Client: The target is a DUF7508 domain-containing protein from a Chloroflexota bacterium, possibly just one domain of it. Its sequence is: MPIRKPWIQPSEDSIRAIPAVVGVYEIADAEGNLLYIGQAGGREPFGLRTRIALHFGGADPNSVLRERAAQFRWEANQQYTTKRLEMLMQFQRDEGLEWPPAHTAGDWRDTPQLGRLRRSESTRRSSG

My starting binder is an antibody Fv: VH: EVQLVQSGAEVKKPGESLKISCKGSGYSHFLNLIGWVRQMPGKGLEWMGLIFLDDSLTEYSPSFQGQVTISADKSITTAYLQWSSLKASDTAMYYCARRMLRRAEDSGSWGQGTLVTVSS VL: DIVMTQTPLSSPVTLGQPASISCRSSQSLLDDEGFTLLSWLQQRPGQPPRLLIYEASNRKSGVPDRFSGSGAGTDFTLKISRVEAEDVGVYYCMQNYDSNQTFGGGTKVEIK

Predicted starting complex, target first:
């Protein structure tokens, strides 16, 4: 399920408003096209805040995020790994098994295994 | 590049308070994380804790939770390390460092160190 | 806590010869985006530590190319291809994987 919240513009104030908790987030371009589905776990210093801030400070080594990131939204979630996989599965259902563009930008490979989704989709298509 | 300048060496007695400082320049717009590291004489490096300068949100290493106070003054881009009651075992070199983030080279600068000597 | 174990404790080397330092972590340092969150620091005598290598193998700007890092998962290596007098000091591995960072115990490199 996508995050059902309004997009937020990055600013010093909006970054400080991000809680230091675990969860998931989405990054979009100015038109609302999804670029990246991410997470911050208990190992991330200050959780979602520092993880999201990295994408907007001009230092992100991911070229898609550095050049196009314009908006963010987040959800506090103790089950962040499961939630992120569900969001990626939904994106792939909607976009023909594509990844959001930042997941494969340049040498980046943030493409977790979605094998259950692939088998389910294959069975559905074959019987259809 | 971030540059970190620490306050000068301190000689103190057990039971005294102390606050040492780390002043930075060249910080990024959204990501200003300063950590403190202890190095006891002849020993390795020990992480103490981390502060987000903008709003002074802190995380402490479990070994140092309750032992020191990390604070900041954003208006002068300065982080602090503070003891309410020094012990002889606090004798060490103390470094501040820009926190290394997993995907960015823009961190990893270290201050010059502050030697704290606590002896009766 | 992630335990970082370095070997050897001391590495005396002949000037111009290679040095190799090992670091082992008690768990994988590979994050969910495919990055290995291991750094190497150099501390020359009387100086603060400085970053040499980040993300296991990336050389920080200004670090000579005789320094190289390698490894994945739990086993990492720092190599100095030809040790120079200025390379004398203590080398530390450090993990950035956990909020609570930890360091290896250090390896002293010295000219014999």
């Amino acid at each position: 399920m996508p995050i059902r919240k309004p997009w937020i513009q990055p600013s010093e104030d909006s970054i400080r408003a991000i809680p230091a908790v675990v969860g998931v987030y989405e990054i979009a371009d100015a038109e609302g096209n999804l670029l990246y589905i991410g997470q911050a776990g208990g190992r991330e210093p200050f959780g979602l805040r520092t993880r999201i801030a990295l994408h907007f400070g001009g230092a992100d080594p991911n070229s898609v995020l550095r050049e196009r990131a314009a908006q963010f939204r987040w959800e506090a979630n103790q089950q962040y790994t499961t939630k992120r996989l569900e969001m990626l599965m939904q994106f792939q259902r909607d976009e023909g098994l594509e990844w959001p563009p930042a997941h494969t930008a340049g040498d980046w490979r943030d493409t977790p295994q979605l094998g259950r989704l692939r088998r389910s989709e294959s069975t559905r298509r074959s019987s259809g | 590049e971030v540059q970190l300048v620490q306050s000068g060496a301190e000689v103190k007695k057990p039971g005294e308070s102390l606050k040492i400082s780390c002043k930075g320049s060249g910080y990024s717009h959204f990501l200003n994380l300063i950590g403190w590291v202890r190095q006891m004489p002849g020993k390795g490096l020990e992480w103490m804790g981390l502060i987000f300068l903008d709003d002074s949100l802190t995380e402490y290493s479990p070994s140092f939770q309750g032992q020191v106070t990390i604070s900041a003054d954003k208006s002068i881009t300065t982080a602090y390390l503070q003891w309410s009651s020094l012990k002889a075992s606090d004798t060490a070199m103390y470094y501040c460092a820009r926190r290394m983030l997993r995907r960015a080279e823009d961190s990893g600068s270290w201050g010059q160190g502050t030697l704290v000597t606590v002896s009766s | 806590d992630i335990v970082m174990t370095q070997t050897p404790l001391s590495s005396p080397v002949t000037l111009g010869q290679p040095a190799s330092i090992s670091c082992r972590s008690s768990q994988s340092l590979l994050d969910d985006e495919g990055f290995t969150l291991l750094s190497w620091l150099q501390q020359r005598p009387g100086q603060p530590p400085r970053l040499l290598i980040y993300e296991a193998s990336n050389r920080k700007s200004g670090v000579p190319d005789r320094f190289s890092g390698s490894g994945a998962g739990t086993d990492f290596t720092l190599k100095i291809s030809r040790v120079e007098a200025e390379d004398v000091g203590v080398y530390y591995c450090m993990q950035n994987y956990d909020s609570n960072q930890t360091f290896g115990g250090g390896t002293k490199v010295e000219i014999k």

Where does it sit?

Consultant: Across the target's Arg43 to Phe46 loop and the helices bearing Glu12 and Arg49, reaching out to Pro61 and Trp108. Structures and binding outcomes here are all computer predictions, not measurements. H: and L: mark the antibody's heavy and light chains, and target residues have no prefix. Numbering is sequential along each chain, not by an antibody scheme.

Client: What happens with H:Leu101→Asp/L:Ser99→Asn?

Consultant: H:Leu101, in CDR-H3, has no stable target contact. L:Ser99, in CDR-L3, lies against Pro45 and shares a backbone hydrogen bond with Arg43. Predicted affinity falls, so the start remains the baseline. The model cannot place this variant reliably, and neither mutation can be singled out.

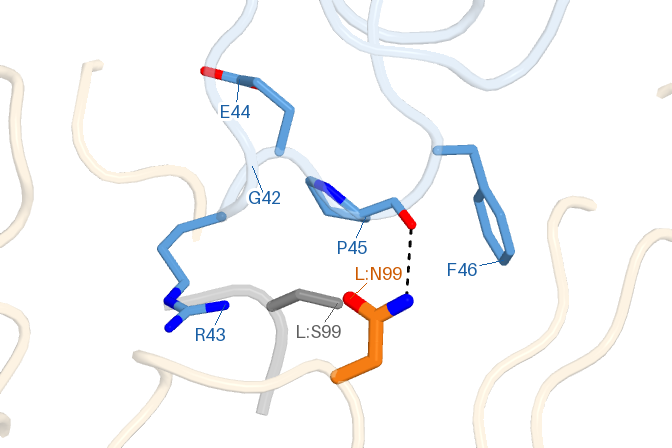
L:Ser99→Asn near target Arg43 and Pro45, with the old side chain gray, the new one orange and target residues blue. Only one of the repeated predictions is pictured each time, with dashes for its possible hydrogen bonds; the discussion ignores those that don't recur across predictions.

Client: And H:Arg103→Gly?

Consultant: This CDR-H3 arginine rests on Pro61. The result is a large predicted gain, and the variant becomes the baseline. Glycine only grazes Ala59 and Pro61, but H:Leu31 now meets Ala53 and H:Leu101 meets Leu54, although the salt bridge from H:Lys74 to Glu12 goes. Removing the side chain probably lets nearby leucines settle against the helix.

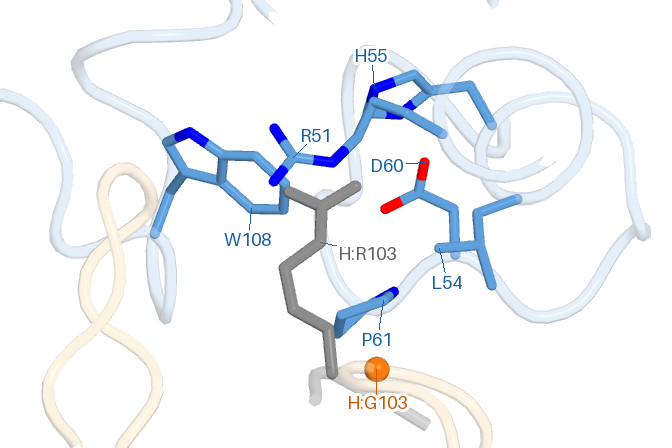
H:Arg103→Gly with target Leu54, Asp60 and Pro61.

Client: How about H:Leu57→Met/H:Glu59→Met in CDR-H2?

Consultant: Both residues contact Phe46, and H:Glu59 also touches Pro45 and hydrogen-bonds to the Phe46 backbone. Predicted affinity falls sharply, and the baseline stands. The methionines keep the packing, with H:Met57 also reaching Ala20 and Arg49, but the hydrogen bond disappears. Extra nonpolar contact may be a poor substitute for that polar link.

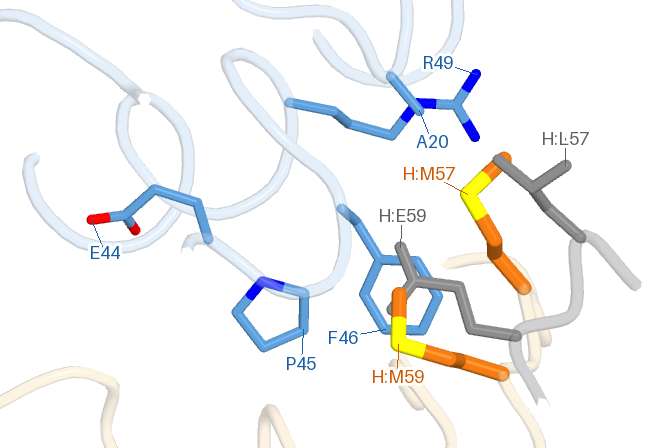
H:Leu57→Met/H:Glu59→Met with target Ala20, Pro45, Phe46 and Arg49.

Client: What does H:Phe52→Lys/L:Phe35→Thr do?

Consultant: H:Phe52, in CDR-H2, lies against Phe46 and Arg49, while L:Phe35, in CDR-L1, touches Pro61 and Trp108. This variant is far less likely to bind, by the model, and is set aside. No dependable pose emerges. Plausibly, losing both rings removes useful packing, and lysine brings a positive charge close to Arg49.

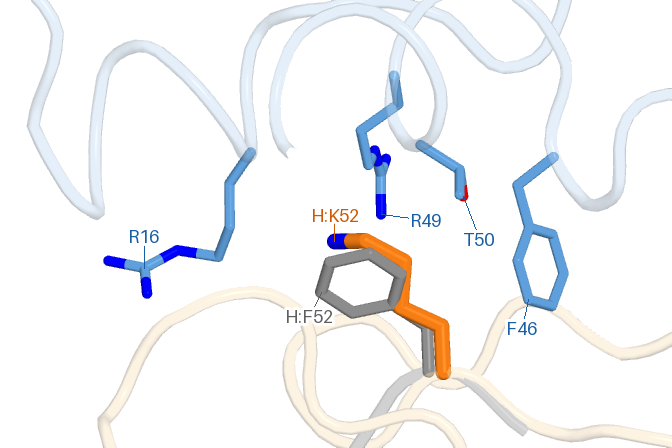
H:Phe52→Lys, laid onto the earlier design's pose, with target Phe46 and Arg49.

Client: What about H:Gly103→Ile/L:Glu33→Asp?

Consultant: The glycine brushes Ala59 and Pro61. L:Glu33, in CDR-L1, hydrogen-bonds to Tyr25 and Tyr36, forms a salt bridge with Arg51 and touches Trp108. The predicted loss is large, so both residues stay. With no trustworthy pose, I can only suggest that isoleucine crowds the loop, or that the shorter aspartate cannot reach glutamate's partners.

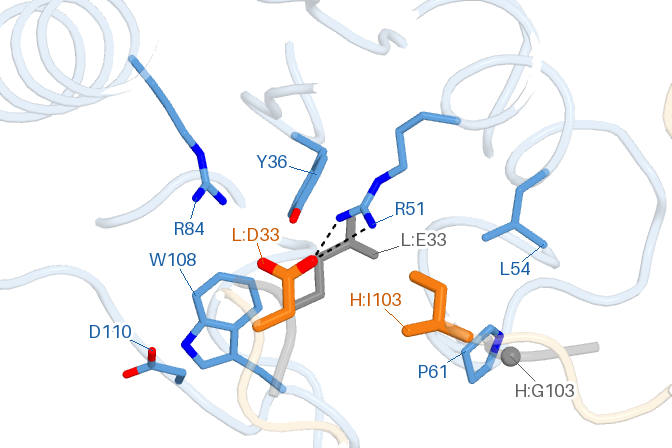
H:Gly103→Ile/L:Glu33→Asp with target Tyr36, Arg51, Pro61 and Trp108.

Client: And H:His29→Leu/H:Glu59→Lys?

Consultant: H:His29, in CDR-H1, makes no lasting contact, whereas H:Glu59 holds Pro45 and Phe46. Predicted affinity falls, leaving the baseline unchanged. H:Leu29 also stays clear of the target, and H:Lys59 touches Phe46 but loses Pro45 and the backbone hydrogen bond. Lysine's side chain cannot accept that bond as a carboxylate can, which may explain the result.

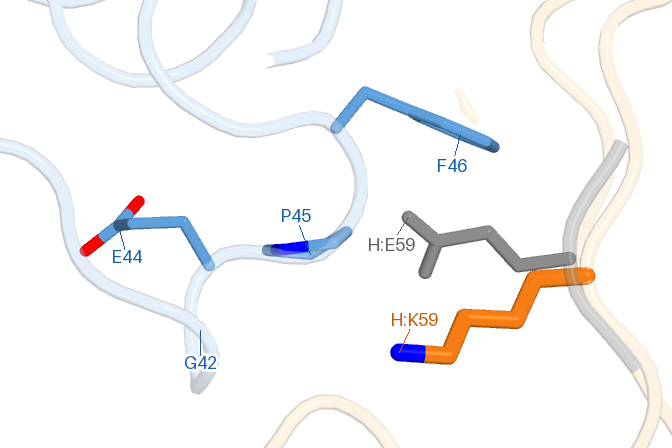
H:Glu59→Lys with target Glu44, Pro45 and Phe46.

Client: How does H:His29→Lys/H:Phe30→Tyr fare?

Consultant: The histidine has no regular partner, but its neighbor H:Phe30 nestles among Pro10, Ser11, Glu12, Ile15 and Phe56. Predicted affinity rises, and both mutations join the baseline. Tyrosine keeps those contacts, while lysine just reaches Glu12. A hydroxyl at the edge of the patch could help, as could a positive charge near Glu12, but their effects are not separated.

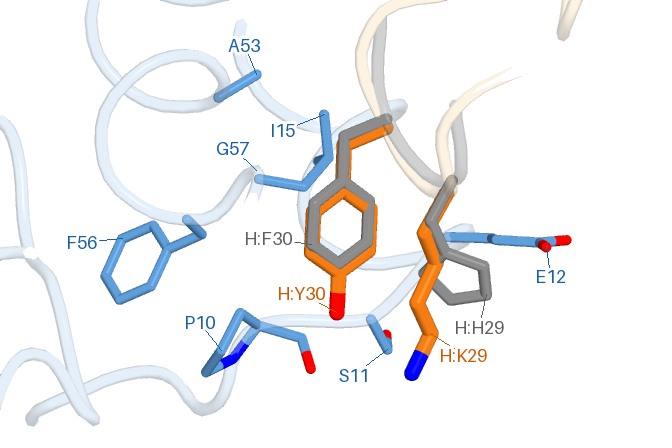
H:His29→Lys/H:Phe30→Tyr with target Pro10, Glu12, Ile15 and Phe56.

Client: What comes of H:Leu57→Phe/L:Asp32→Arg?

Consultant: H:Leu57 leans on Phe46, and L:Asp32, in CDR-L1, forms salt bridges with Arg43 and Arg51. The model makes this variant much less likely to bind, and it is dropped. Its placement is uncertain, but an arginine facing those target arginines would turn attraction into repulsion. The bulkier phenylalanine may contribute too.

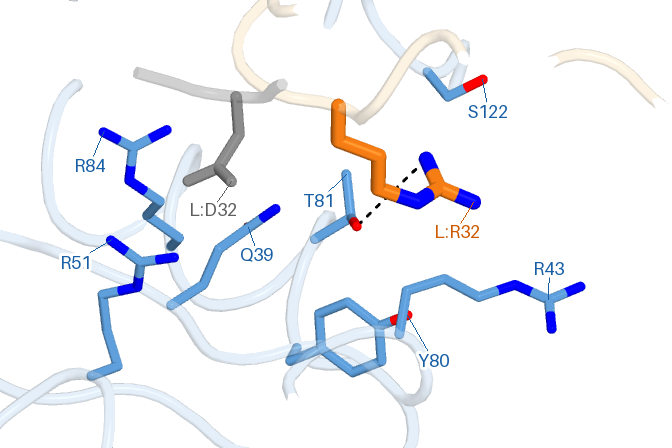
L:Asp32→Arg with target Gln39, Arg43 and Arg51.

Client: And H:Asp55→Trp/L:Asp31→Glu?

Consultant: H:Asp55, in CDR-H2, touches Arg16 and pairs with the charge of Arg49. L:Asp31, in CDR-L1, pairs with Arg43. A large predicted loss follows, so both aspartates remain. The model finds no convincing arrangement. Tryptophan cannot form a salt bridge, and glutamate keeps the charge but shifts its position, so either could be responsible.

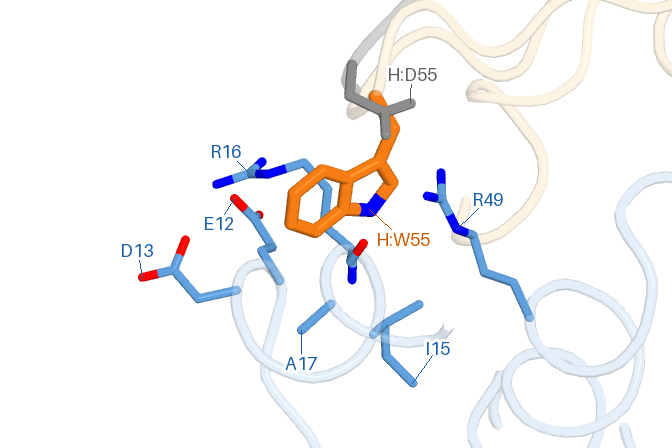
H:Asp55→Trp, laid onto the earlier design's pose, with target Arg16 and Arg49.

Client: What about H:Gly103→Ile/L:Ser99→Phe?

Consultant: The glycine skims Ala59 and Pro61, and the serine contacts Pro45 and the Arg43 backbone. Predicted affinity falls steeply, and neither mutation is kept. L:Phe99 preserves serine's contacts. H:Ile103 presses on Pro61 and Trp108, while neighboring H:Arg102 loses a salt bridge to Asp60. That suggests added bulk displaces CDR-H3, though phenylalanine may share the blame.

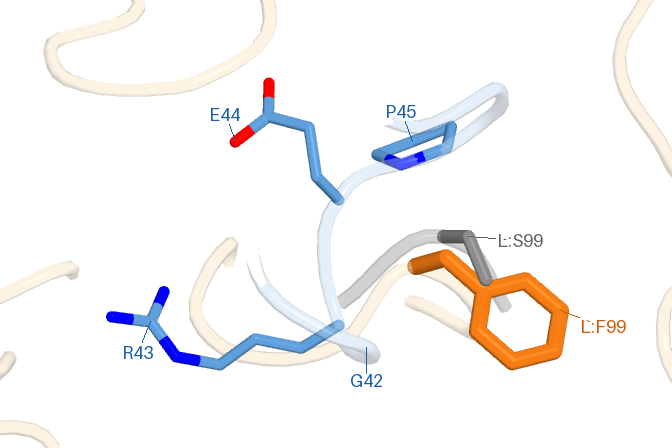
L:Ser99→Phe with target Arg43, Glu44 and Pro45.

Client: What does H:Leu33→Val do alone?

Consultant: This CDR-H1 leucine sits against Phe46. By the model, the variant is far less likely to bind, so leucine stays. Valine still touches Phe46, but other contacts shift: H:Leu31 trades Ala53 for Thr50, and H:Leu101 leaves Thr50 and Leu54. The shorter, beta-branched side chain seems to alter how the surrounding loops sit on the helix.

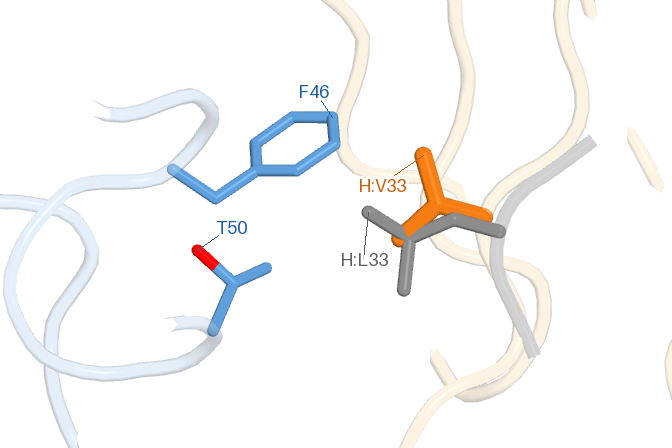
H:Leu33→Val with target Phe46 and Thr50.

Client: And H:Tyr30→Ser?

Consultant: The tyrosine covers Pro10, Ser11, Glu12, Ile15 and Phe56. Replacing it brings a large predicted loss, and the baseline holds. Serine leaves that patch entirely and makes only glancing contact with Ala59. H:Asp55 also slips off Arg16, and H:Leu101 off Thr50 and Leu54. The ring probably anchors this side of the interface.

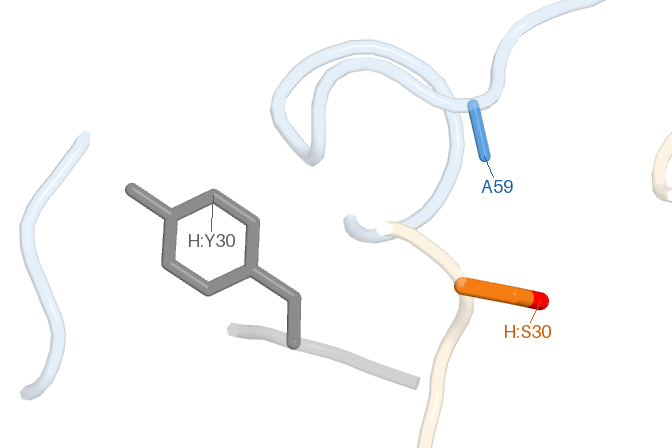
H:Tyr30→Ser, with the old binder laid onto the new pose, near target Ala59.

Client: How about H:Arg99→Pro/H:Ala104→Leu?

Consultant: Both are in CDR-H3, where the arginine scarcely reaches Pro45 and the alanine has no consistent contact. This variant is more likely to bind, by the model, and becomes the baseline. Proline makes no stable contact and leucine merely brushes Leu54. However, H:Leu50 and H:Leu101 now meet Pro45, and H:Arg102 rests on Pro61, no longer close to the like-charged Arg51. I infer an indirect effect on loop shape, from either mutation or both.

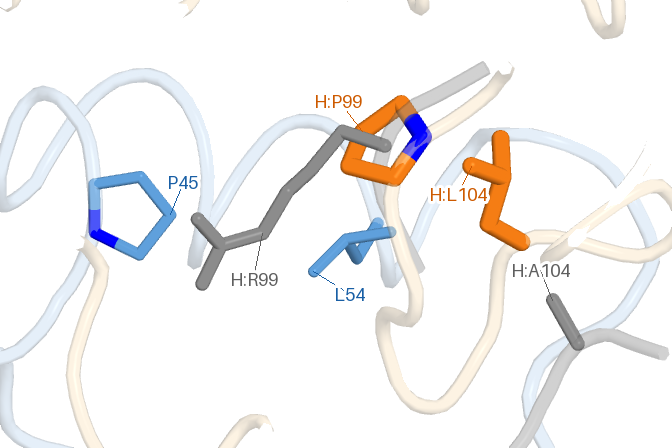
H:Arg99→Pro/H:Ala104→Leu with target Pro45 and Leu54.

Client: What happens with H:Glu59→Pro/L:Phe35→Trp?

Consultant: H:Glu59 contacts Pro45 and Phe46, with its hydrogen bond to the Phe46 backbone. L:Phe35 has no firm contact in this baseline. Predicted affinity falls a long way, and the pair is discarded. Tryptophan reaches Trp108, but proline retains only the packing against Phe46. As with methionine and lysine here, the missing hydrogen bond is a likely cost.

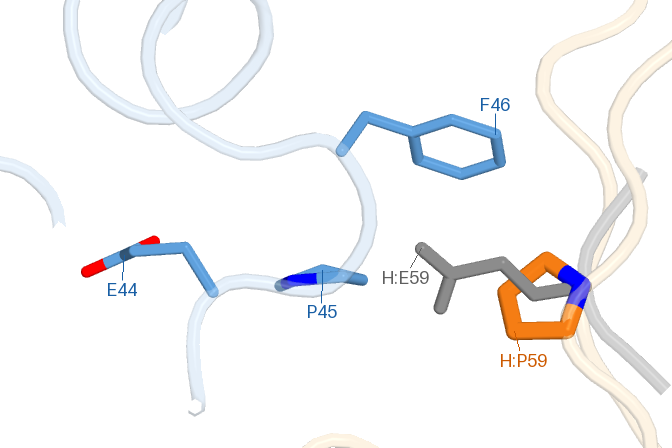
H:Glu59→Pro with target Glu44, Pro45 and Phe46.

Client: And H:Tyr30→Leu/H:Phe52→Ile?

Consultant: H:Tyr30 fills its usual patch and now also hydrogen-bonds to the Pro10 backbone. H:Phe52 spans Phe46 and Arg49. The predicted loss is large, so both rings are retained. Leucine keeps only Ser11 and Phe56, and isoleucine only Phe46. Hydrophobicity alone appears insufficient without the reach and flat face of a ring, at one position or both.

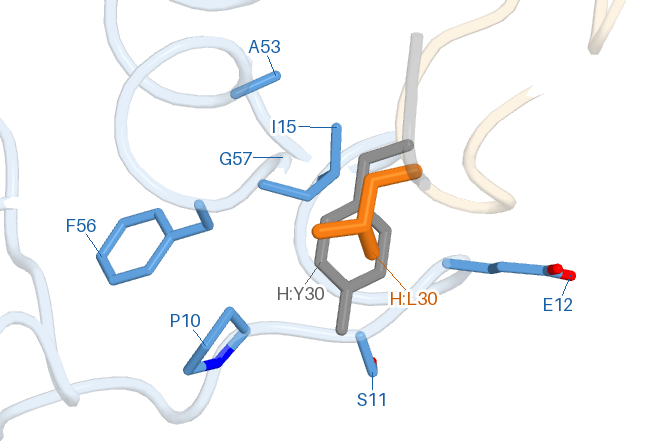
H:Tyr30→Leu with target Pro10, Ser11, Ile15 and Phe56.

Client: What about H:Gly103→Ala?

Consultant: The glycine lies lightly against Leu54, Ala59, Asp60 and Pro61. Predicted affinity falls, and glycine stays. Alanine settles on Pro61, but H:Arg102 loses that contact and H:Leu101 loses Pro45 and Leu54. Even a methyl group may be too much here, or the loop may need backbone angles that favor glycine.

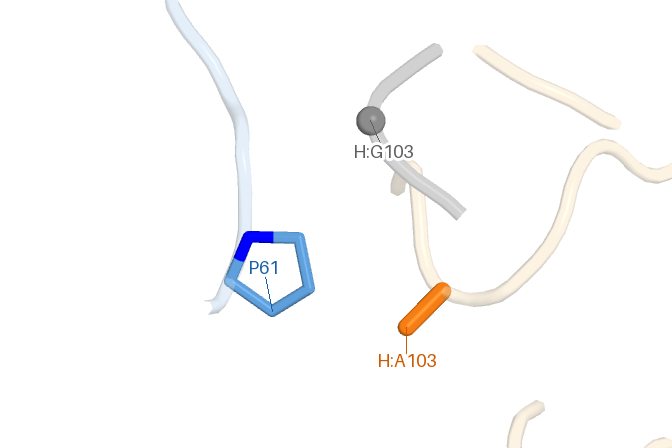
H:Gly103→Ala, with the old binder laid onto the new pose, beside target Pro61.

Client: How does H:Asp55→His/H:Gly103→Leu compare?

Consultant: The aspartate touches Arg16 and forms a salt bridge with Arg49, while the glycine skirts Leu54 and the Pro61 loop. The variant is much less likely to bind, by the model, and is not adopted. Histidine touches both arginines without the salt bridge. H:Leu103 takes up Leu54 and Pro61 as H:Leu101 and H:Arg102 lose them, and H:Tyr30 loses its hydrogen bond. Lost charge pairing and crowding may both matter.

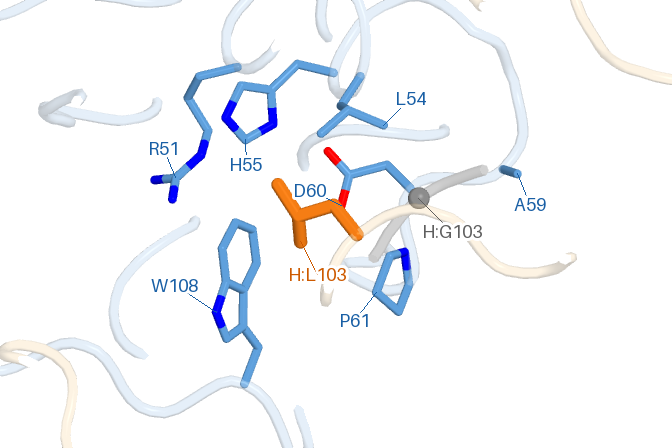
H:Gly103→Leu with target Leu54, Ala59, Asp60 and Pro61.

Client: Which variant ranks highest overall?

Consultant: The one carrying H:His29→Lys/H:Phe30→Tyr/H:Arg99→Pro/H:Arg103→Gly/H:Ala104→Leu. Its predicted affinity is far above the start's, and its interface is modelled with confidence. Its sequence is: VH: EVQLVQSGAEVKKPGESLKISCKGSGYSKYLNLIGWVRQMPGKGLEWMGLIFLDDSLTEYSPSFQGQVTISADKSITTAYLQWSSLKASDTAMYYCARPMLRGLEDSGSWGQGTLVTVSS VL: DIVMTQTPLSSPVTLGQPASISCRSSQSLLDDEGFTLLSWLQQRPGQPPRLLIYEASNRKSGVPDRFSGSGAGTDFTLKISRVEAEDVGVYYCMQNYDSNQTFGGGTKVEIK

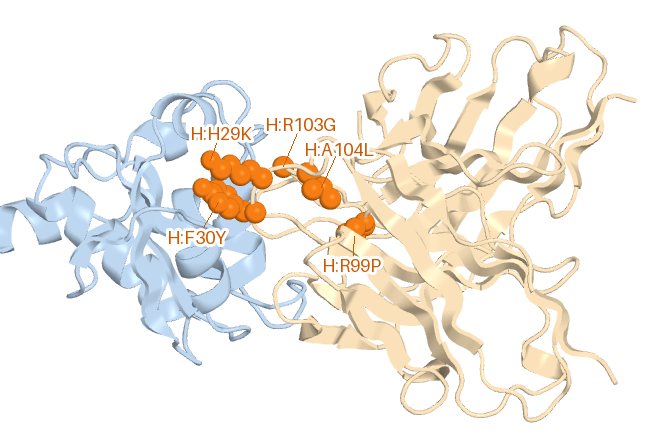
The whole final complex, with the target pale blue, the binder pale orange and side chains that differ from the start as orange spheres.

Client: So what does this target want from a binder?

Consultant: The predictions favor an aromatic ring at H:30, against Ile15 and Phe56, and a nonpolar cradle for Phe46 made of H:Leu33, H:Leu50, H:Phe52 and H:Leu57. They favor glycine at H:103, apparently so that H:Leu31 and H:Leu101 can lie on the helix around Leu54.

They also favor keeping the acidic groups: H:Glu59 at the Phe46 backbone, H:Asp55 at Arg49, L:Glu33 at Tyr36, and L:Asp31 and L:Asp32 toward Arg43 and Arg51. That evidence comes from paired mutations, so each individual role is less certain.

For predicted binding, avoid adding a side chain at H:103, shortening H:Leu33, stripping the rings from H:30 or H:52, or facing the target's arginines with positive charge. An added contact seems worth little when it unseats its neighbors.